Q: What are the two sequences?

A: The target is a PB1 domain-containing protein from Schistosomatidae: MLAIKFFIYNPECSIPITYRLQWSLFKNMDWNKLIKKLHEITHKQYSGFTLTWNDGFHNCIITDVKDILRAVEYMQTKQLHHDDCLHIKVNSLPKSLPNENVFTISNSSK

The starting binder is a nanobody: QVQLQESGGGLVQPGGSLRLSCAASGTIVRNHRMGWYRQAPGKERELVASIFSDGSEIYAESVEGRFTISRDNVKNTLYLQMNSLKPEDTAMYYCRDDNRGSWGQGTQVTVSS

A model of the two together, with the target as the first chain:
């Protein structure tokens, strides 16, 4: 396993960004640190992210680091990608729309 | 007063390679989010690659697998290794300190088919 590649998509841009995380750096990553990094990469423009990976048949949801570890183990067993990297799709979620007709209770999202 | 000076651009055939350099002063490259951006004629400036203080790297999907960002902490210099160059990589390439919002003057890369 060389790395985990995060393909980051946002609703405003047709060209995704690839975040390559070396496997040695991932070993000490927790979910909160990962989410903070994704916010840093996207300039804190989004409210959150949904993460999925494809096992060759289905798009599988990732909700924690353990899901990533299971995906890595599966990918290594099945040799799904020739680049020896786990590929994760990241969909960026838009922020609340406080300037729309929809009433939104603003929270300190800091 | 951050100063960024790009070099290493030029004319190259498709499939060729170039290595861009960005010599920095007034900032410490290791401590900042540093990036390469490019602007082709008639197009908006776009991100090519960034390297973060923790060493993590991001790439535009169009260059992933072909380009590599790196830094030399002793020389305080940012690099972009560009392999398998294509005509669509033709652009002015800029170095940026993303934390400071500082830009270099750019170096031209031309890939002629």
């Amino acid at each position: 396993m060389l790395a985990i590649k995060f393909f980051i998509y946002n609703p405003e841009c047709s060209i995704p960004i690839t975040y390559r995380l070396q496997w040695s750096l991932f070993k000490n990553m927790d979910w909160n640190k990962l989410i903070k990094k994704l916010h840093e990469i996207t300039h804190k423009q989004y409210s959150g992210f949904t993460l999925t990976w494809n096992d060759g048949f289905h798009n599988c949801i990732i909700t924690d680091v353990k899901d990533i570890l299971r995906a890595v183990e599966y990918m290594q067993t099945k040799q799904l990608h020739h680049d020896d990297c786990l590929h994760i799709k990241v969909n960026s979620l838009p922020k609340s729309l406080p300037n729309e007709n929809v009433f939104t209770i603003s929270n300190s999202s800091k | 007063q951050v100063q960024l000076q790009e070099s290493g651009g030029g004319l190259v055939q498709p499939g060729g390679s170039l290595r861009l350099s960005c010599a920095a002063s007034g900032t410490i490259v290791r401590n900042h989010r540093m990036g390469w951006y490019r602007q082709a004629p008639g197009k908006e400036r776009e991100l090519v690659a960034s390297i973060f203080s923790d060493g993590s790297e991001i790439y535009a999907e169009s260059v992933e697998g072909r380009f590599t960002i790196s830094r030399d902490n002793v020389k305080n210099t940012l690099y972009l290794q560009m392999n398998s160059l294509k005509p669509e990589d033709t652009a002015m390439y800029y170095c940026r300190d993303d934390n400071r919002g500082s830009w270099g003057q750019g170096t031209q890369v031309t890939v002629s088919s």

Numbering runs sequentially along each chain, without an antibody scheme. Each reported effect rests on how a modelled interface is rated, so structures and outcomes alike are computed, not measured.

Q: Where does the binder sit?

A: Its CDR2 runs along a target strand, with binder E57 and Y59 pairing backbone to backbone with target R20 and T18. Binder F52, D54 and I58 reach a target helix carrying K37, E40 and I41. Each trial changes the template, meaning the best binder so far.

Q: Is F52R, in CDR2, likely to strengthen binding?

A: No, it probably weakens it. F52 rests against target E40 and I41, while the arginine variant has no reliable pose. A flexible, charged chain may be a poor substitute for the ring.

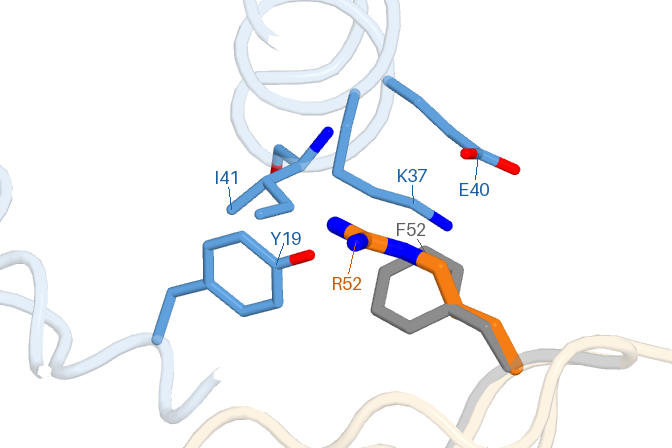
F52R overlaid on the template's pose near target K37, E40 and I41, with the old side chain gray, the new one orange and target residues blue. Only one of the repeated predictions is pictured each time, with dashes for its possible hydrogen bonds; the text goes by what most predictions agree on, which may be fewer bonds.

Q: Does F52Y with Y59F, both in CDR2, enhance binding?

A: Yes, the predicted gain is large. Y52 only grazes the target helix, while F59 keeps the backbone bond to target T18 and adds packing on R20. Binder S56 gains a hydrogen bond to target Y19, and binder E57 a salt bridge to R20. Binder R33 loses its bond to target E40, and binder D54 its bridge to K37. The grip seems to shift toward the strand, though neither change can be credited alone. Both enter the template.

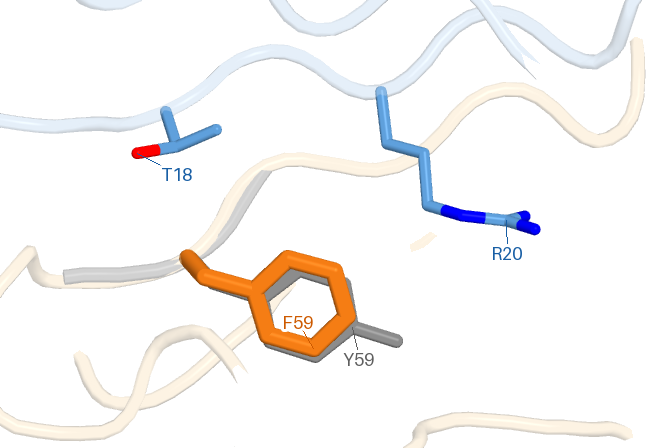
Y59F beside target T18 and R20.

Q: Is D54E tolerated without loss of affinity?

A: Yes, and predicted affinity even improves. D54 now only brushes target L25 and K37, whereas E54 forms a salt bridge with K37. The extra methylene probably supplies the reach. E54 is kept.

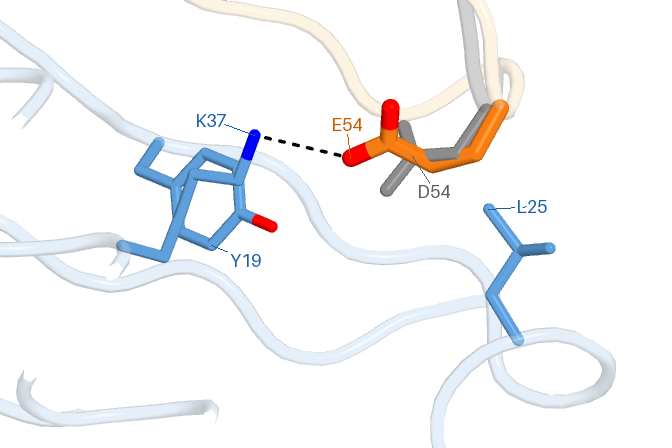
D54E near target Y19, L25 and K37.

Q: Is I58L likely to strengthen binding?

A: Yes, likely. Both side chains lie against target Y19 and I41, so the contacts don't explain the gain. Leucine's different branching may fit this hydrophobic patch better. L58 joins the template.

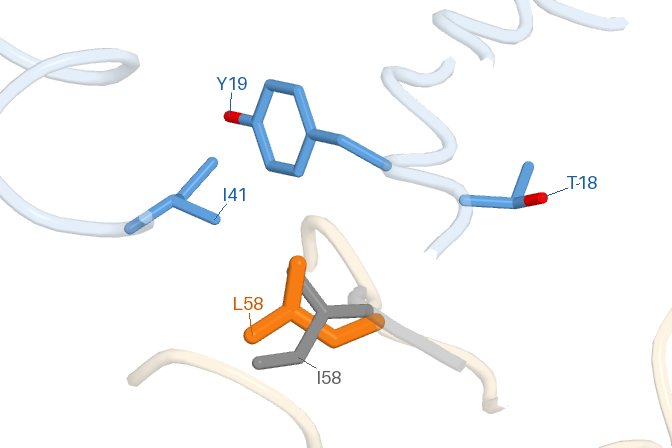
I58L near target T18, Y19 and I41.

Q: Does E54L enhance binding?

A: No, predicted binding falls sharply, with no dependable pose. Leucine cannot bridge to target K37. An earlier template docked without that bridge, so a greasy group beside the lysine may also be costly.

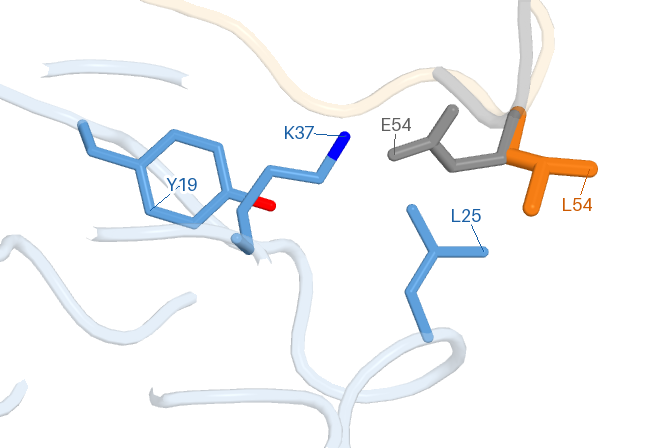
E54L overlaid on the template's pose near target L25 and K37.

Q: Is S56Q, also in CDR2, tolerated?

A: No, much of the predicted affinity is lost, and the placement becomes uncertain. S56 hydrogen bonds to target Y19 and nestles against Y19 and L21. Glutamine is polar too, but perhaps too long.

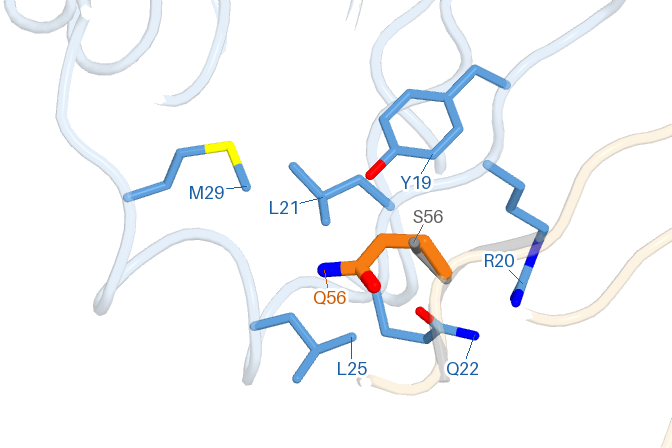
S56Q overlaid on the template's pose near target Y19, L21 and Q22.

Q: Is S56L likely to strengthen binding?

A: No, it probably weakens it greatly, and no clear pose emerges. Leucine might seem to suit target Y19 and L21, but it adds bulk and removes the hydroxyl.

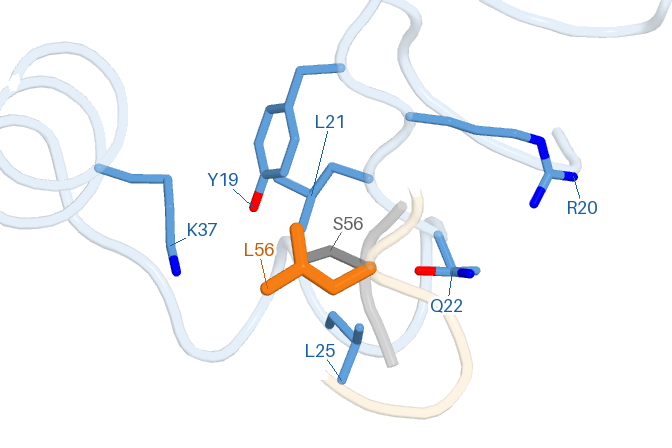
S56L overlaid on the template's pose near target Y19, L21 and L25.

Q: Does L58Y enhance binding?

A: No, modelled binding drops steeply, leaving the docking unresolved. Tyrosine's rigid ring may not fit where leucine meets target Y19 and I41.

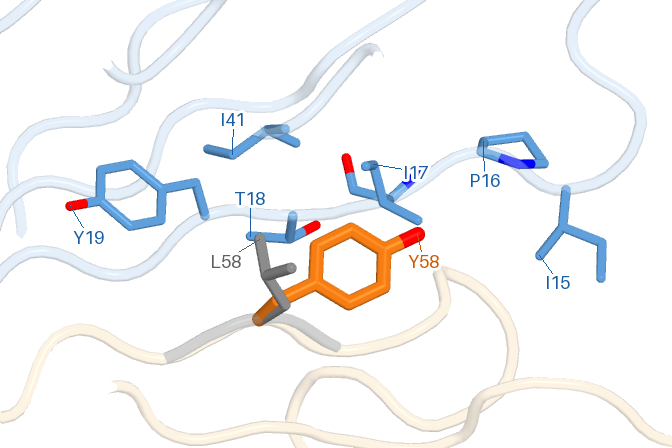
L58Y overlaid on the template's pose near target I17, Y19 and I41.

Q: Are E54D and S56D tolerated together?

A: No, the predicted loss is large, with no trustworthy pose. One change shortens the reach toward target K37, and the other puts a charge beside Y19 and L21. Earlier templates docked with D54, which casts suspicion on D56, but it isn't tested alone.

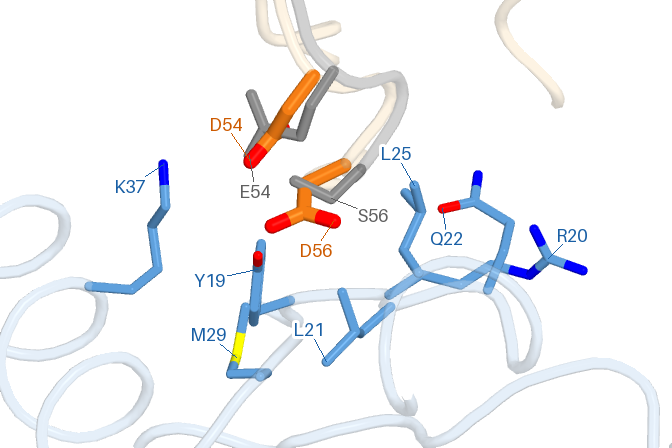
E54D and S56D overlaid on the template's pose near target Y19, L21 and K37.

Q: Is F59E likely to strengthen binding?

A: No, it probably weakens it. The backbone bond to target T18 survives, but packing on R20 goes, and binder E64 stops packing on target K5. Glutamate forms no salt bridge with R20, which apparently prefers a ring here.

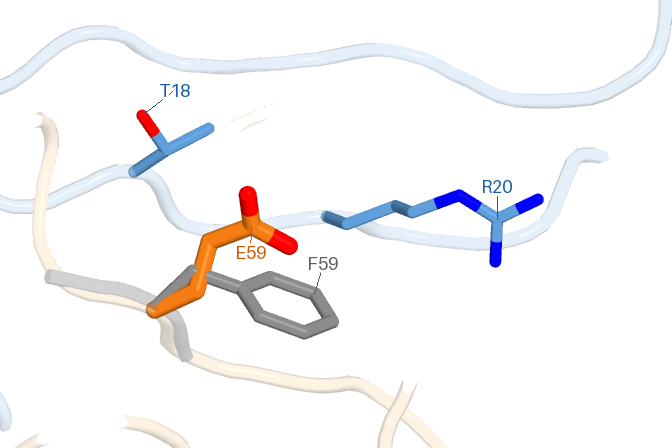
F59E beside target T18 and R20.

Q: Does R33F, in CDR1, combined with L58F enhance binding?

A: No, expected binding is far weaker, and the pose is undetermined. R33 hardly reaches target E40, while L58 sits against Y19 and I41. A second ring faring poorly at 58 would echo L58Y, although R33F may contribute.

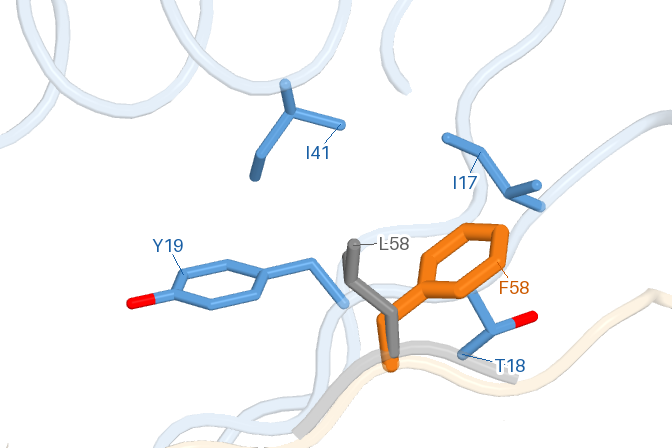
L58F overlaid on the template's pose near target I17, Y19 and I41.

Q: Is S56R tolerated?

A: No, predicted affinity falls a long way, without a settled pose. Polar, hydrophobic and charged replacements all fare badly, suggesting that the space by target Y19 and L21 needs serine's small size or its hydroxyl.

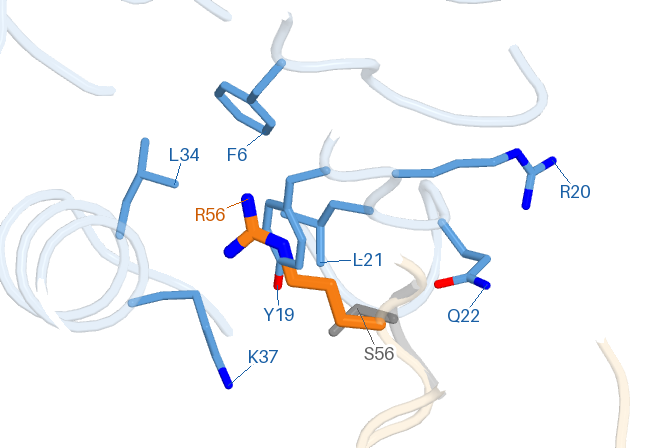
S56R overlaid on the template's pose near target Y19, L21 and K37.

Q: Is L58N likely to strengthen binding?

A: No, it probably weakens it severely, and no convincing complex forms. Asparagine is near leucine's size but polar, so target Y19 and I41 seem to need hydrophobicity as well as fit.

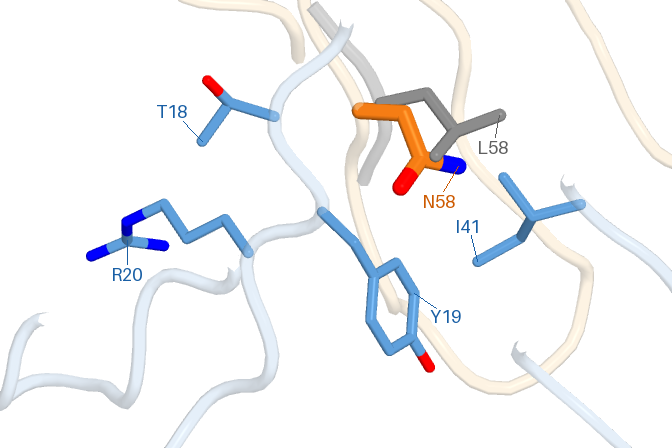
L58N overlaid on the template's pose near target Y19 and I41.

Q: Does G55Q, in CDR2, enhance binding?

A: No, it greatly reduces predicted binding and leaves the pose in doubt. G55 hydrogen bonds to target Q22 through its backbone. A side chain may crowd that approach or disfavor a bend that glycine allows.

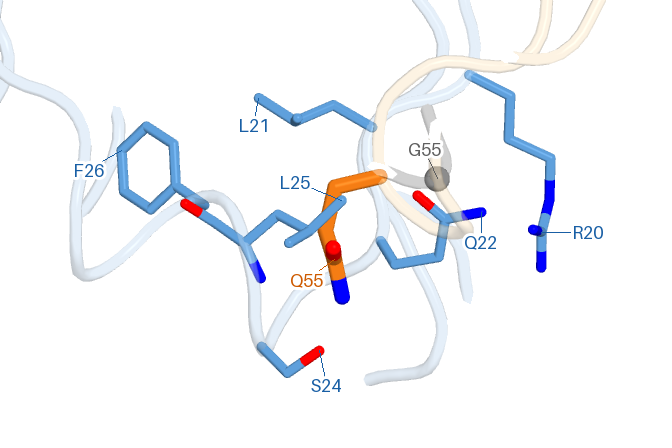
G55Q overlaid on the template's pose near target Q22 and L25.

Q: Is G55H tolerated?

A: No, the computed loss is large, again with no firm placement. Two different side chains giving the same result suggests that the backbone contact with target Q22 relies on glycine.

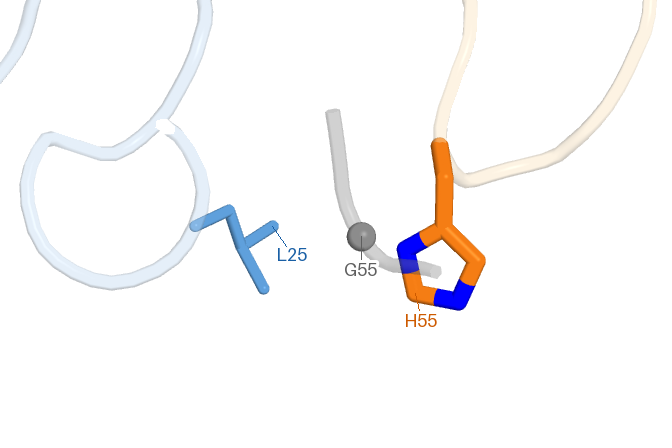
G55H near target L25.

Q: Is E54Y with E57W likely to strengthen binding?

A: No, it probably weakens it markedly, with no credible pose. Bulky rings replace the acid that bridges to target K37 and the one that binds R20 and Q22. Their separate effects are unknown.

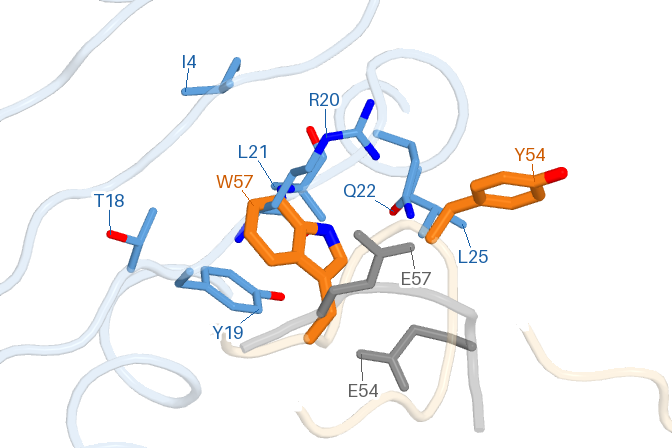
E54Y and E57W overlaid on the template's pose near target Y19, R20 and Q22.

Q: Which design is best overall?

A: The one carrying F52Y, D54E, I58L and Y59F, which has a confidently modelled interface and is predicted to bind far better than the start: QVQLQESGGGLVQPGGSLRLSCAASGTIVRNHRMGWYRQAPGKERELVASIYSEGSELFAESVEGRFTISRDNVKNTLYLQMNSLKPEDTAMYYCRDDNRGSWGQGTQVTVSS

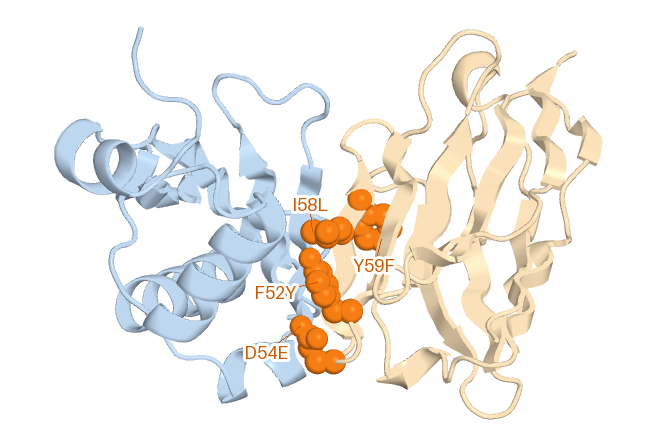
The final complex, with the target pale blue, the binder pale orange and side chains that differ from the start as orange spheres.

Q: What does this target want from a binder?

A: The predictions favor a CDR2 that pairs with the target strand through the backbones of binder 57 and 59. They favor glutamate at 54 for target K37, glycine at 55 for Q22, serine at 56 for Y19 and L21, and leucine at 58 for Y19 and I41. Aromatics suit 52 and 59, which end up against target Y19 and R20 respectively.

Binder E57 also bridges to target R20, though its change is never isolated. In the framework, untested E46, E61 and E64 extend the contact to target I15, P16 and K5.

The predictions argue against arginine at 52, leucine at 54, a side chain at 55, anything larger than serine at 56, rings or a polar amide at 58, and glutamate at 59.